# A minibinder against a DUF1572 family protein

The starting design is a 67-residue minibinder set against a DUF1572 family protein from Phycisphaerae.

Target: MIPPASATDRGVGAAFLTAMRARVRESTAQIEHCLDQLDQSDLGWRSFDGQNSVAVILVHLQGALRQWVIAGVGGAPDRRDRPAEFTAAPPAASILREDFRTTIAEVDRVLADLDPDELLTPRRIQGFELTVLDAIVNSISHLSGHAQEITCITRMRREDAYVFRWVPRTPEEGAPV

Starting binder: SFFSSSFSSEKKKKRMKKFYEIFMALFGLGGNGKYSSESLSDFSSEDFSDFFEFMGPDFDFFALLLL

Computed backbone of the complex, before any changes:
Amino acid sequence: MIPPASATDRGVGAAFLTAMRARVRESTAQIEHCLDQLDQSDLGWRSFDGQNSVAVILVHLQGALRQWVIAGVGGAPDRRDRPAEFTAAPPAASILREDFRTTIAEVDRVLADLDPDELLTPRRIQGFELTVLDAIVNSISHLSGHAQEITCITRMRREDAYVFRWVPRTPEEGAPV
Amino acid sequence: SFFSSSFSSEKKKKRMKKFYEIFMALFGLGGNGKYSSESLSDFSSEDFSDFFEFMGPDFDFFALLLL
């Protein structure tokens, strides 16, 4: 008989979900910090042909999060058109930013409402066979990576005018490194 | 600042492109050019140091990328 490890498994699962929600908040805060420093025309800005624009990244993030978290984990219908994210003209900046916030709010609600016992449940998402846990890790890591891409682009656009969110100092300030 | 030297506009653009390319090589988000198929070995340790200094404290070292 398997011992009552479900209480421990639920505790770890709940802690995992709390950690993933924290990652969503941090990545969103960094994206919003960047967007606060960019005007409407900057969202389409590119310095060379190999660079994504912030607008394209936001459209792509919304599509990925809706497919993987909102639909794949949360059960909403999947209506994603991934190719269009890279070829269609992006919406106006105010629409983009509001849609991104709406998507993030829905993602957070899915994570907040998820039963930790569901984490090892199999799913089929974007043709991949994986667990709910894997889908969350992949999706939130993807969000964090694109938050860093947006940060890089914002640093390129703003140069010395970029306002840092973090101070170059650890919480333990003064601790030997 | 003692080194508030003005870089040429052309030199600055080249540097910015290099930084974005380093980012894409590290995070695997490229898919739009042959540069993203090149390995991290195309960049020196100085290039990485400059990139991390450029990104500054807002850089989340633990952001890993798939998809």

All structures and binding effects here are computed predictions; none has been measured.

The binder's first helix lays M16, Y20, F23 and M24 along the target helix that carries E149, C152 and M156. From the binder's second helix, F54 and M55 meet the same target helix around T151 and R155. The binder loop that follows brings P57 and D58 against the target's Y162 to P168 loop. Each step makes its replacements in the best design so far, the incumbent.

## Step 1: Y20Q/F59Y

Introducing Y20Q/F59Y is predicted to lower binding sharply, leaving no reliable pose. Binder Y20 lies among target F48, Q51, C152, I153 and M156, hydrogen bonding to E149 and the N52 backbone. Glutamine can hydrogen bond but lacks the ring's broad surface. Binder F59 only grazes target Q148, so losing the tyrosine is the likelier cause.

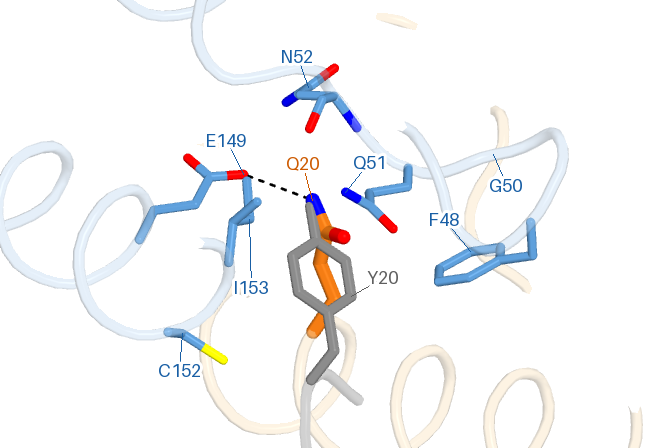
Y20Q near target F48, N52, E149 and C152, with the old side chain gray, the new one orange and target residues blue. Throughout, dashed lines are the polar contacts of just the one model drawn; some don't hold up in repeat predictions, and the text doesn't count them.

## Step 2: M16Q/F62N

As for M16Q/F62N, the binder ends up binding better in the model, and this becomes the incumbent. Binder M16 rested against target M156 and E159. Glutamine keeps the M156 contact and adds hydrogen bonds to target S47 and the M156 backbone, which may suit this partly polar spot. In the binder's third helix, F62 had no lasting contact and asparagine just brushes target R23. Either replacement could be responsible.

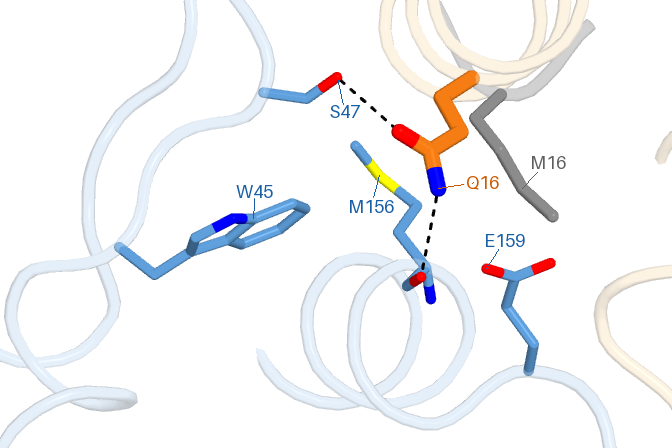
M16Q beside target W45, S47, M156 and E159.

## Step 3: F23G/M55F

As a variant of the incumbent, F23G/M55F is a much weaker predicted binder, with no dependable placement. Binder F23 covers target Q148, E149 and C152, while binder M55 fits against target T151 and C152. Glycine removes a side chain and tends to loosen a helix, and phenylalanine is bulkier and stiffer than methionine. Both could disrupt the packing around target C152.

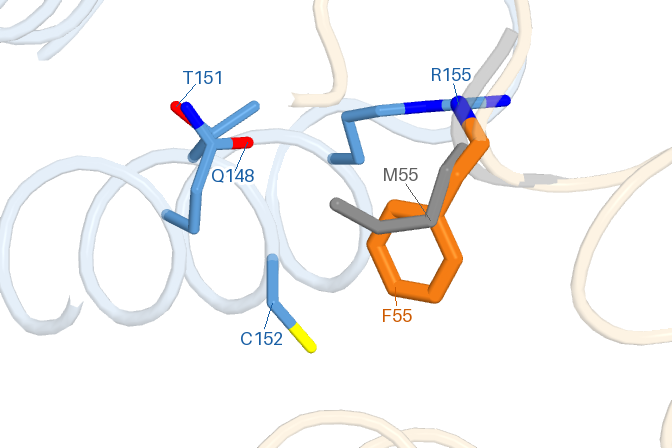
M55F beside target Q148, T151, C152 and R155.

## Step 4: K17E/F54K

If the binder takes on K17E/F54K, its engagement with the target will likely be severely impaired, and no convincing pose emerges. Binder K17 leans on target F48. Binder F54 lies over target R155 and M156, its backbone hydrogen bonded to R155. Lysine there puts a positive charge beside an arginine, a plausible penalty, although the charge reversal at binder position 17 may also contribute.

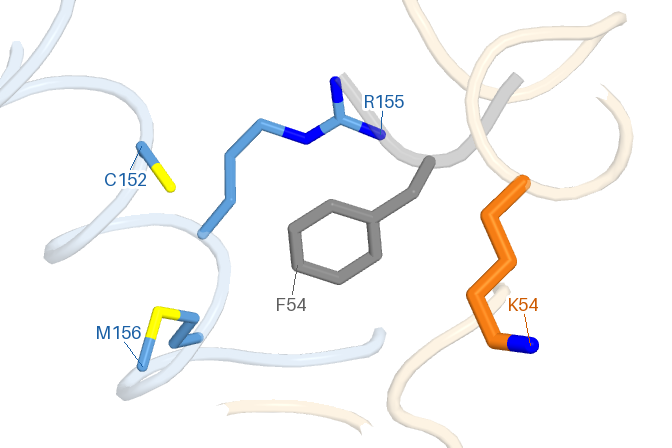
F54K beside target C152, R155 and M156.

## Step 5: Q16R/A63F

Introducing Q16R/A63F is expected to lower binding. Arginine forms a salt bridge with target E159 but gives up glutamine's hydrogen bonds to target S47 and the M156 backbone. In the binder's third helix, A63 sat against target S144, whereas phenylalanine only skims S141, perhaps because the ring cannot fit there. New contacts from binder Y35 to target G50 and binder F59 to target Q148 do not compensate.

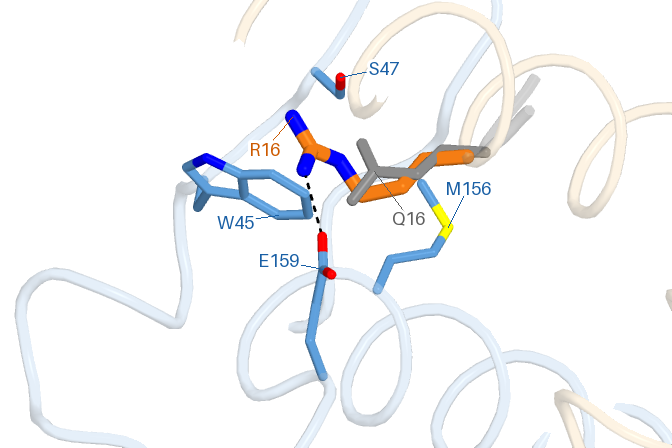
Q16R beside target W45, S47, M156 and E159.

## Step 6: Q16S/M55W

As for Q16S/M55W, the modelled binder ends up binding far worse and finds no settled pose. Serine is probably too short to reproduce the bonds from binder Q16 to target S47 and M156. Tryptophan places a large ring system where binder M55 meets target T151 and C152. Crowding would fit the earlier phenylalanine result, though neither ring is tested alone.

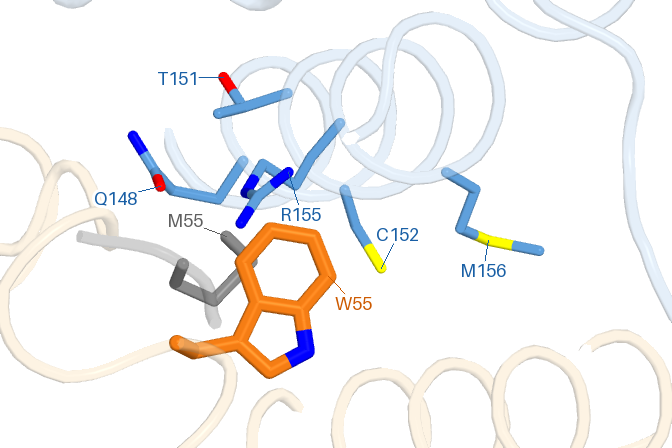
M55W beside target T151, C152, R155 and M156.

## Step 7: E21K/F23L

As a variant of the incumbent, E21K/F23L is a much stronger predicted binder and takes its place. Binder position 21 has no lasting target contact as either residue, and leucine touches the same target Q148, E149 and C152 as phenylalanine did. Elsewhere, the backbone of binder N32 gains a hydrogen bond to target N52, while binder D60 comes near the like-charged target E26. These contacts hardly explain so large a gain. Leucine may fit more comfortably, or lysine may help the binder's own helix.

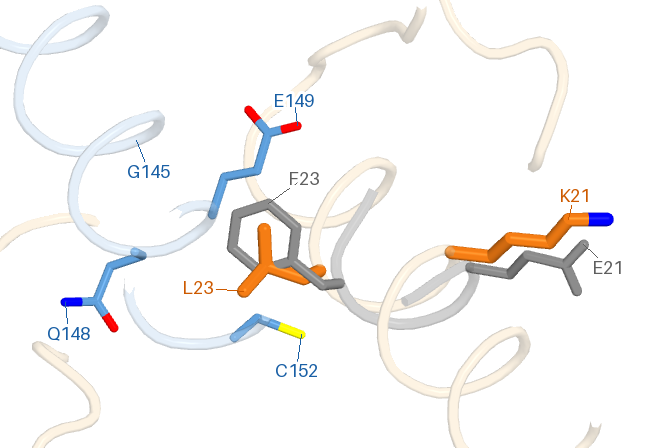
F23L and E21K, with target G145, Q148, E149 and C152.

## Step 8: K17F/F54M

If the binder takes on K17F/F54M, its engagement will likely be preserved, so the incumbent stays. Phenylalanine meets target F48 as lysine did. Methionine keeps the packing and backbone hydrogen bond with target R155 but lets go of M156. The binder's K12 and Y20 lose some packing, and its N32 loses the backbone bond to target N52, all at no evident cost. Position 54 apparently does not require a ring.

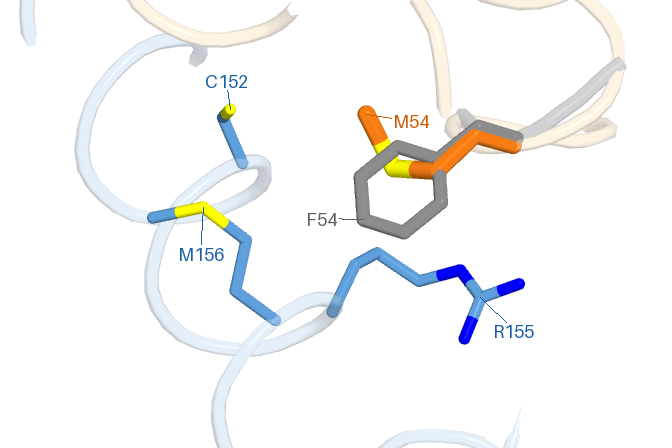
F54M beside target C152, R155 and M156.

## Step 9: K14E/E53D

Introducing K14E/E53D should leave predicted binding intact, and the incumbent is unchanged. These binder positions, in the first and second helices, make no sustained target contact before or after. That probably explains why reversing one charge and shortening an acidic side chain matter so little.

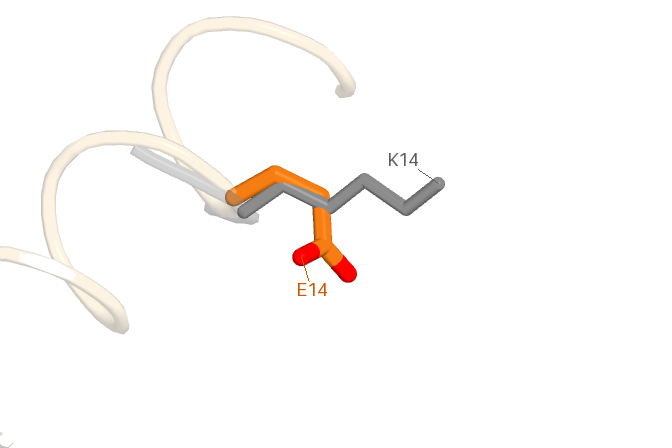
K14E, with no target residue close enough to draw.

## Step 10: F27A/D58S

As for F27A/D58S, the binder ends up binding far worse in the prediction, and its pose shifts. Binder F27 covered target G145 and Q148, which alanine no longer reaches. Binder D58 nestled against target Q30 and F164, hydrogen bonding to Y162 and the backbone of R165 and W166. A carboxylate is well suited to gathering such donors, whereas serine merely brushes target Q30 and Q148. Binder D60 and L66 also lose packing. Either replacement could have dislodged the binder.

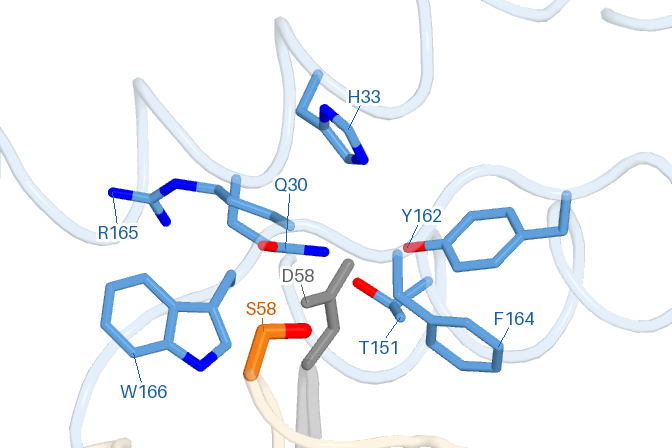
D58S near target Q30, Y162, F164, R165 and W166.

## Step 11: L29D/M55E

As a variant of the incumbent, L29D/M55E is a far weaker binder by computation, with no trustworthy pose. Binder L29, in the loop after the first helix, rests on target G145 and H146, and binder M55 on target T151 and C152. Both replacements put carboxylates where nonpolar side chains packed, and the cost of stripping water from those charges is a likely explanation.

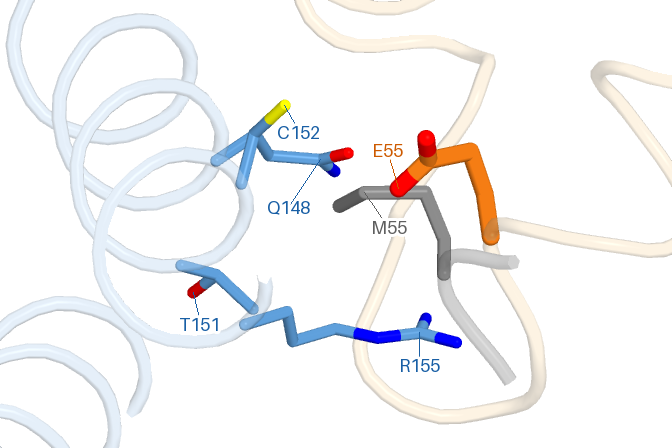
M55E beside target Q148, T151, C152 and R155.

## Step 12: G33A/L67M

If the binder takes on G33A/L67M, its engagement will likely be maintained, without displacing the incumbent. The binder's loop residue G33 grazed target R82 and F86, and alanine makes no lasting contact. At the binder's C terminus, methionine skims target S141 just as leucine did. Both positions look peripheral, and the backbone bond from binder N32 to target N52 again disappears without apparent harm.

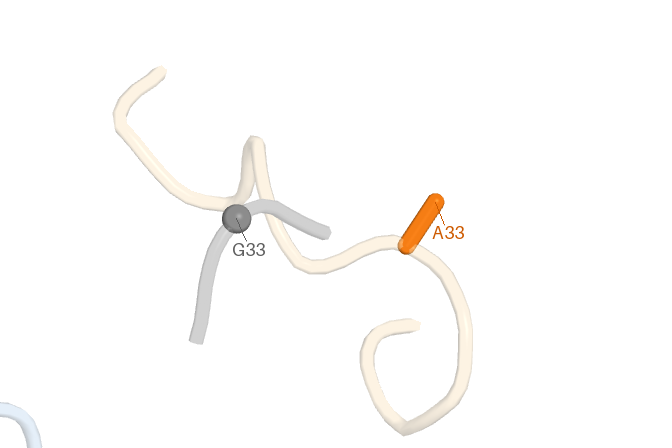
G33A, with the old binder laid onto the new pose and no target residue close enough to draw.

## Step 13: K17E/F54W

Introducing K17E/F54W leaves modelled binding about the same, and the incumbent holds. Glutamate still lies against target F48. Tryptophan keeps the interactions with target R155 and M156 and extends to C152, while binder D58 gains a backbone hydrogen bond to target Q148. Because K17E is tolerated here, F54K becomes the stronger suspect in step 4, although the incumbent has changed since then.

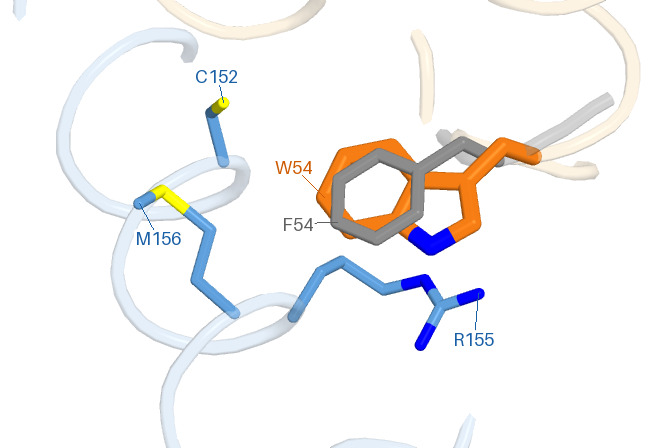
F54W beside target C152, R155 and M156.

## Step 14: Q16M/L23V

As for Q16M/L23V, the binder is predicted to bind about as well as before, so neither replacement is kept. Methionine trades glutamine's hydrogen bond to the target's M156 backbone for packing on E159. Valine reaches the same target Q148, E149 and C152 as leucine. Unless the effects cancel, a smaller aliphatic residue suffices at binder position 23, and glutamine is not essential at 16.

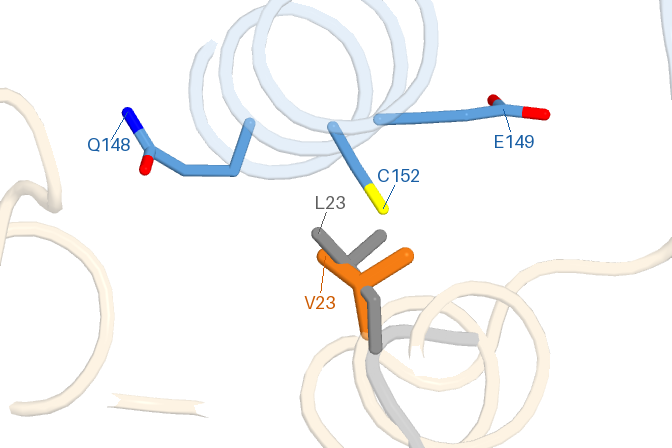
L23V beside target Q148, E149 and C152.

## Step 15: Y20W/F59Q

As a variant of the incumbent, Y20W/F59Q is a much weaker predicted binder. Tryptophan retains target F48 and Q51 and a hydrogen bond to E149, but loses tyrosine's packing on E149, C152, I153 and M156 and its bond to the N52 backbone. Binder G31 and N32 find new hydrogen bonds, while binder K12 and A63 lose packing. Binder position 59 only grazes target Q148 either way, so poor fit of the larger ring is the more likely cause.

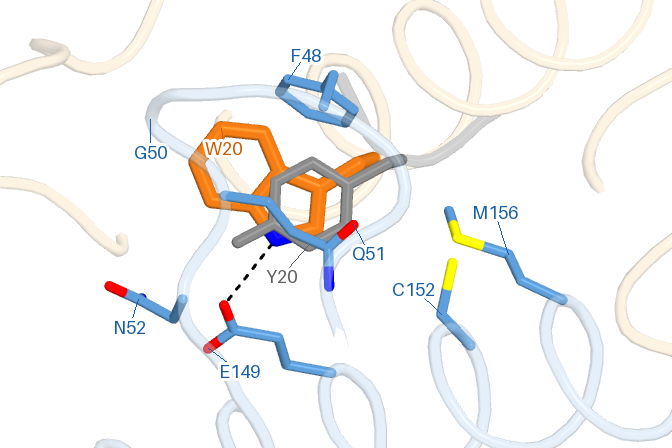
Y20W near target F48, Q51, N52, E149 and C152.

## The best design and what the target wants

The best design is that of step 7, carrying M16Q/E21K/F23L/F62N. It is predicted to bind far better than the start, with a confidently modelled interface.

Final binder: SFFSSSFSSEKKKKRQKKFYKILMALFGLGGNGKYSSESLSDFSSEDFSDFFEFMGPDFDFNALLLL

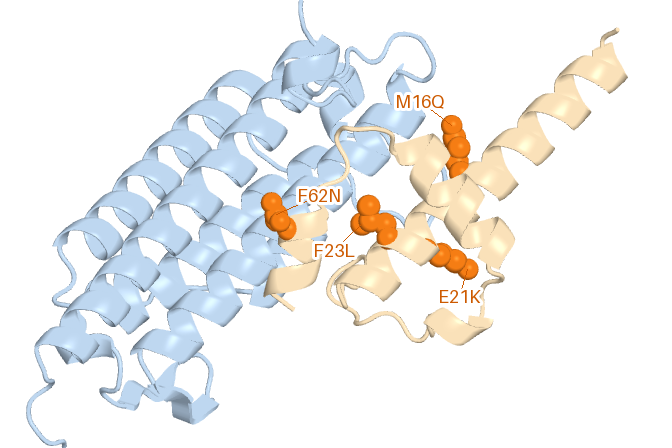
The whole final complex, target pale blue and binder pale orange, with side chains that differ from the start as orange spheres.

Since replacements always come in pairs, the preferences at single positions are inferred. The predictions favor tyrosine at binder position 20, bridging the target's F48 to N52 loop and the helix around E149 and C152. They favor nonpolar cover along that helix: leucine or valine at binder position 23, phenylalanine at 27, leucine at 29 and methionine at 55. Aspartate at binder position 58 appears to secure the target's Y162 to W166 loop.

Binder position 54 accepts phenylalanine, methionine or tryptophan against target R155, position 16 takes glutamine or methionine, and position 17 is permissive. The predictions argue against replacing binder Y20, putting rings at 55 or 63, stripping back the side chains at 23, 27 or 58, and introducing charge at 29, 54 or 55.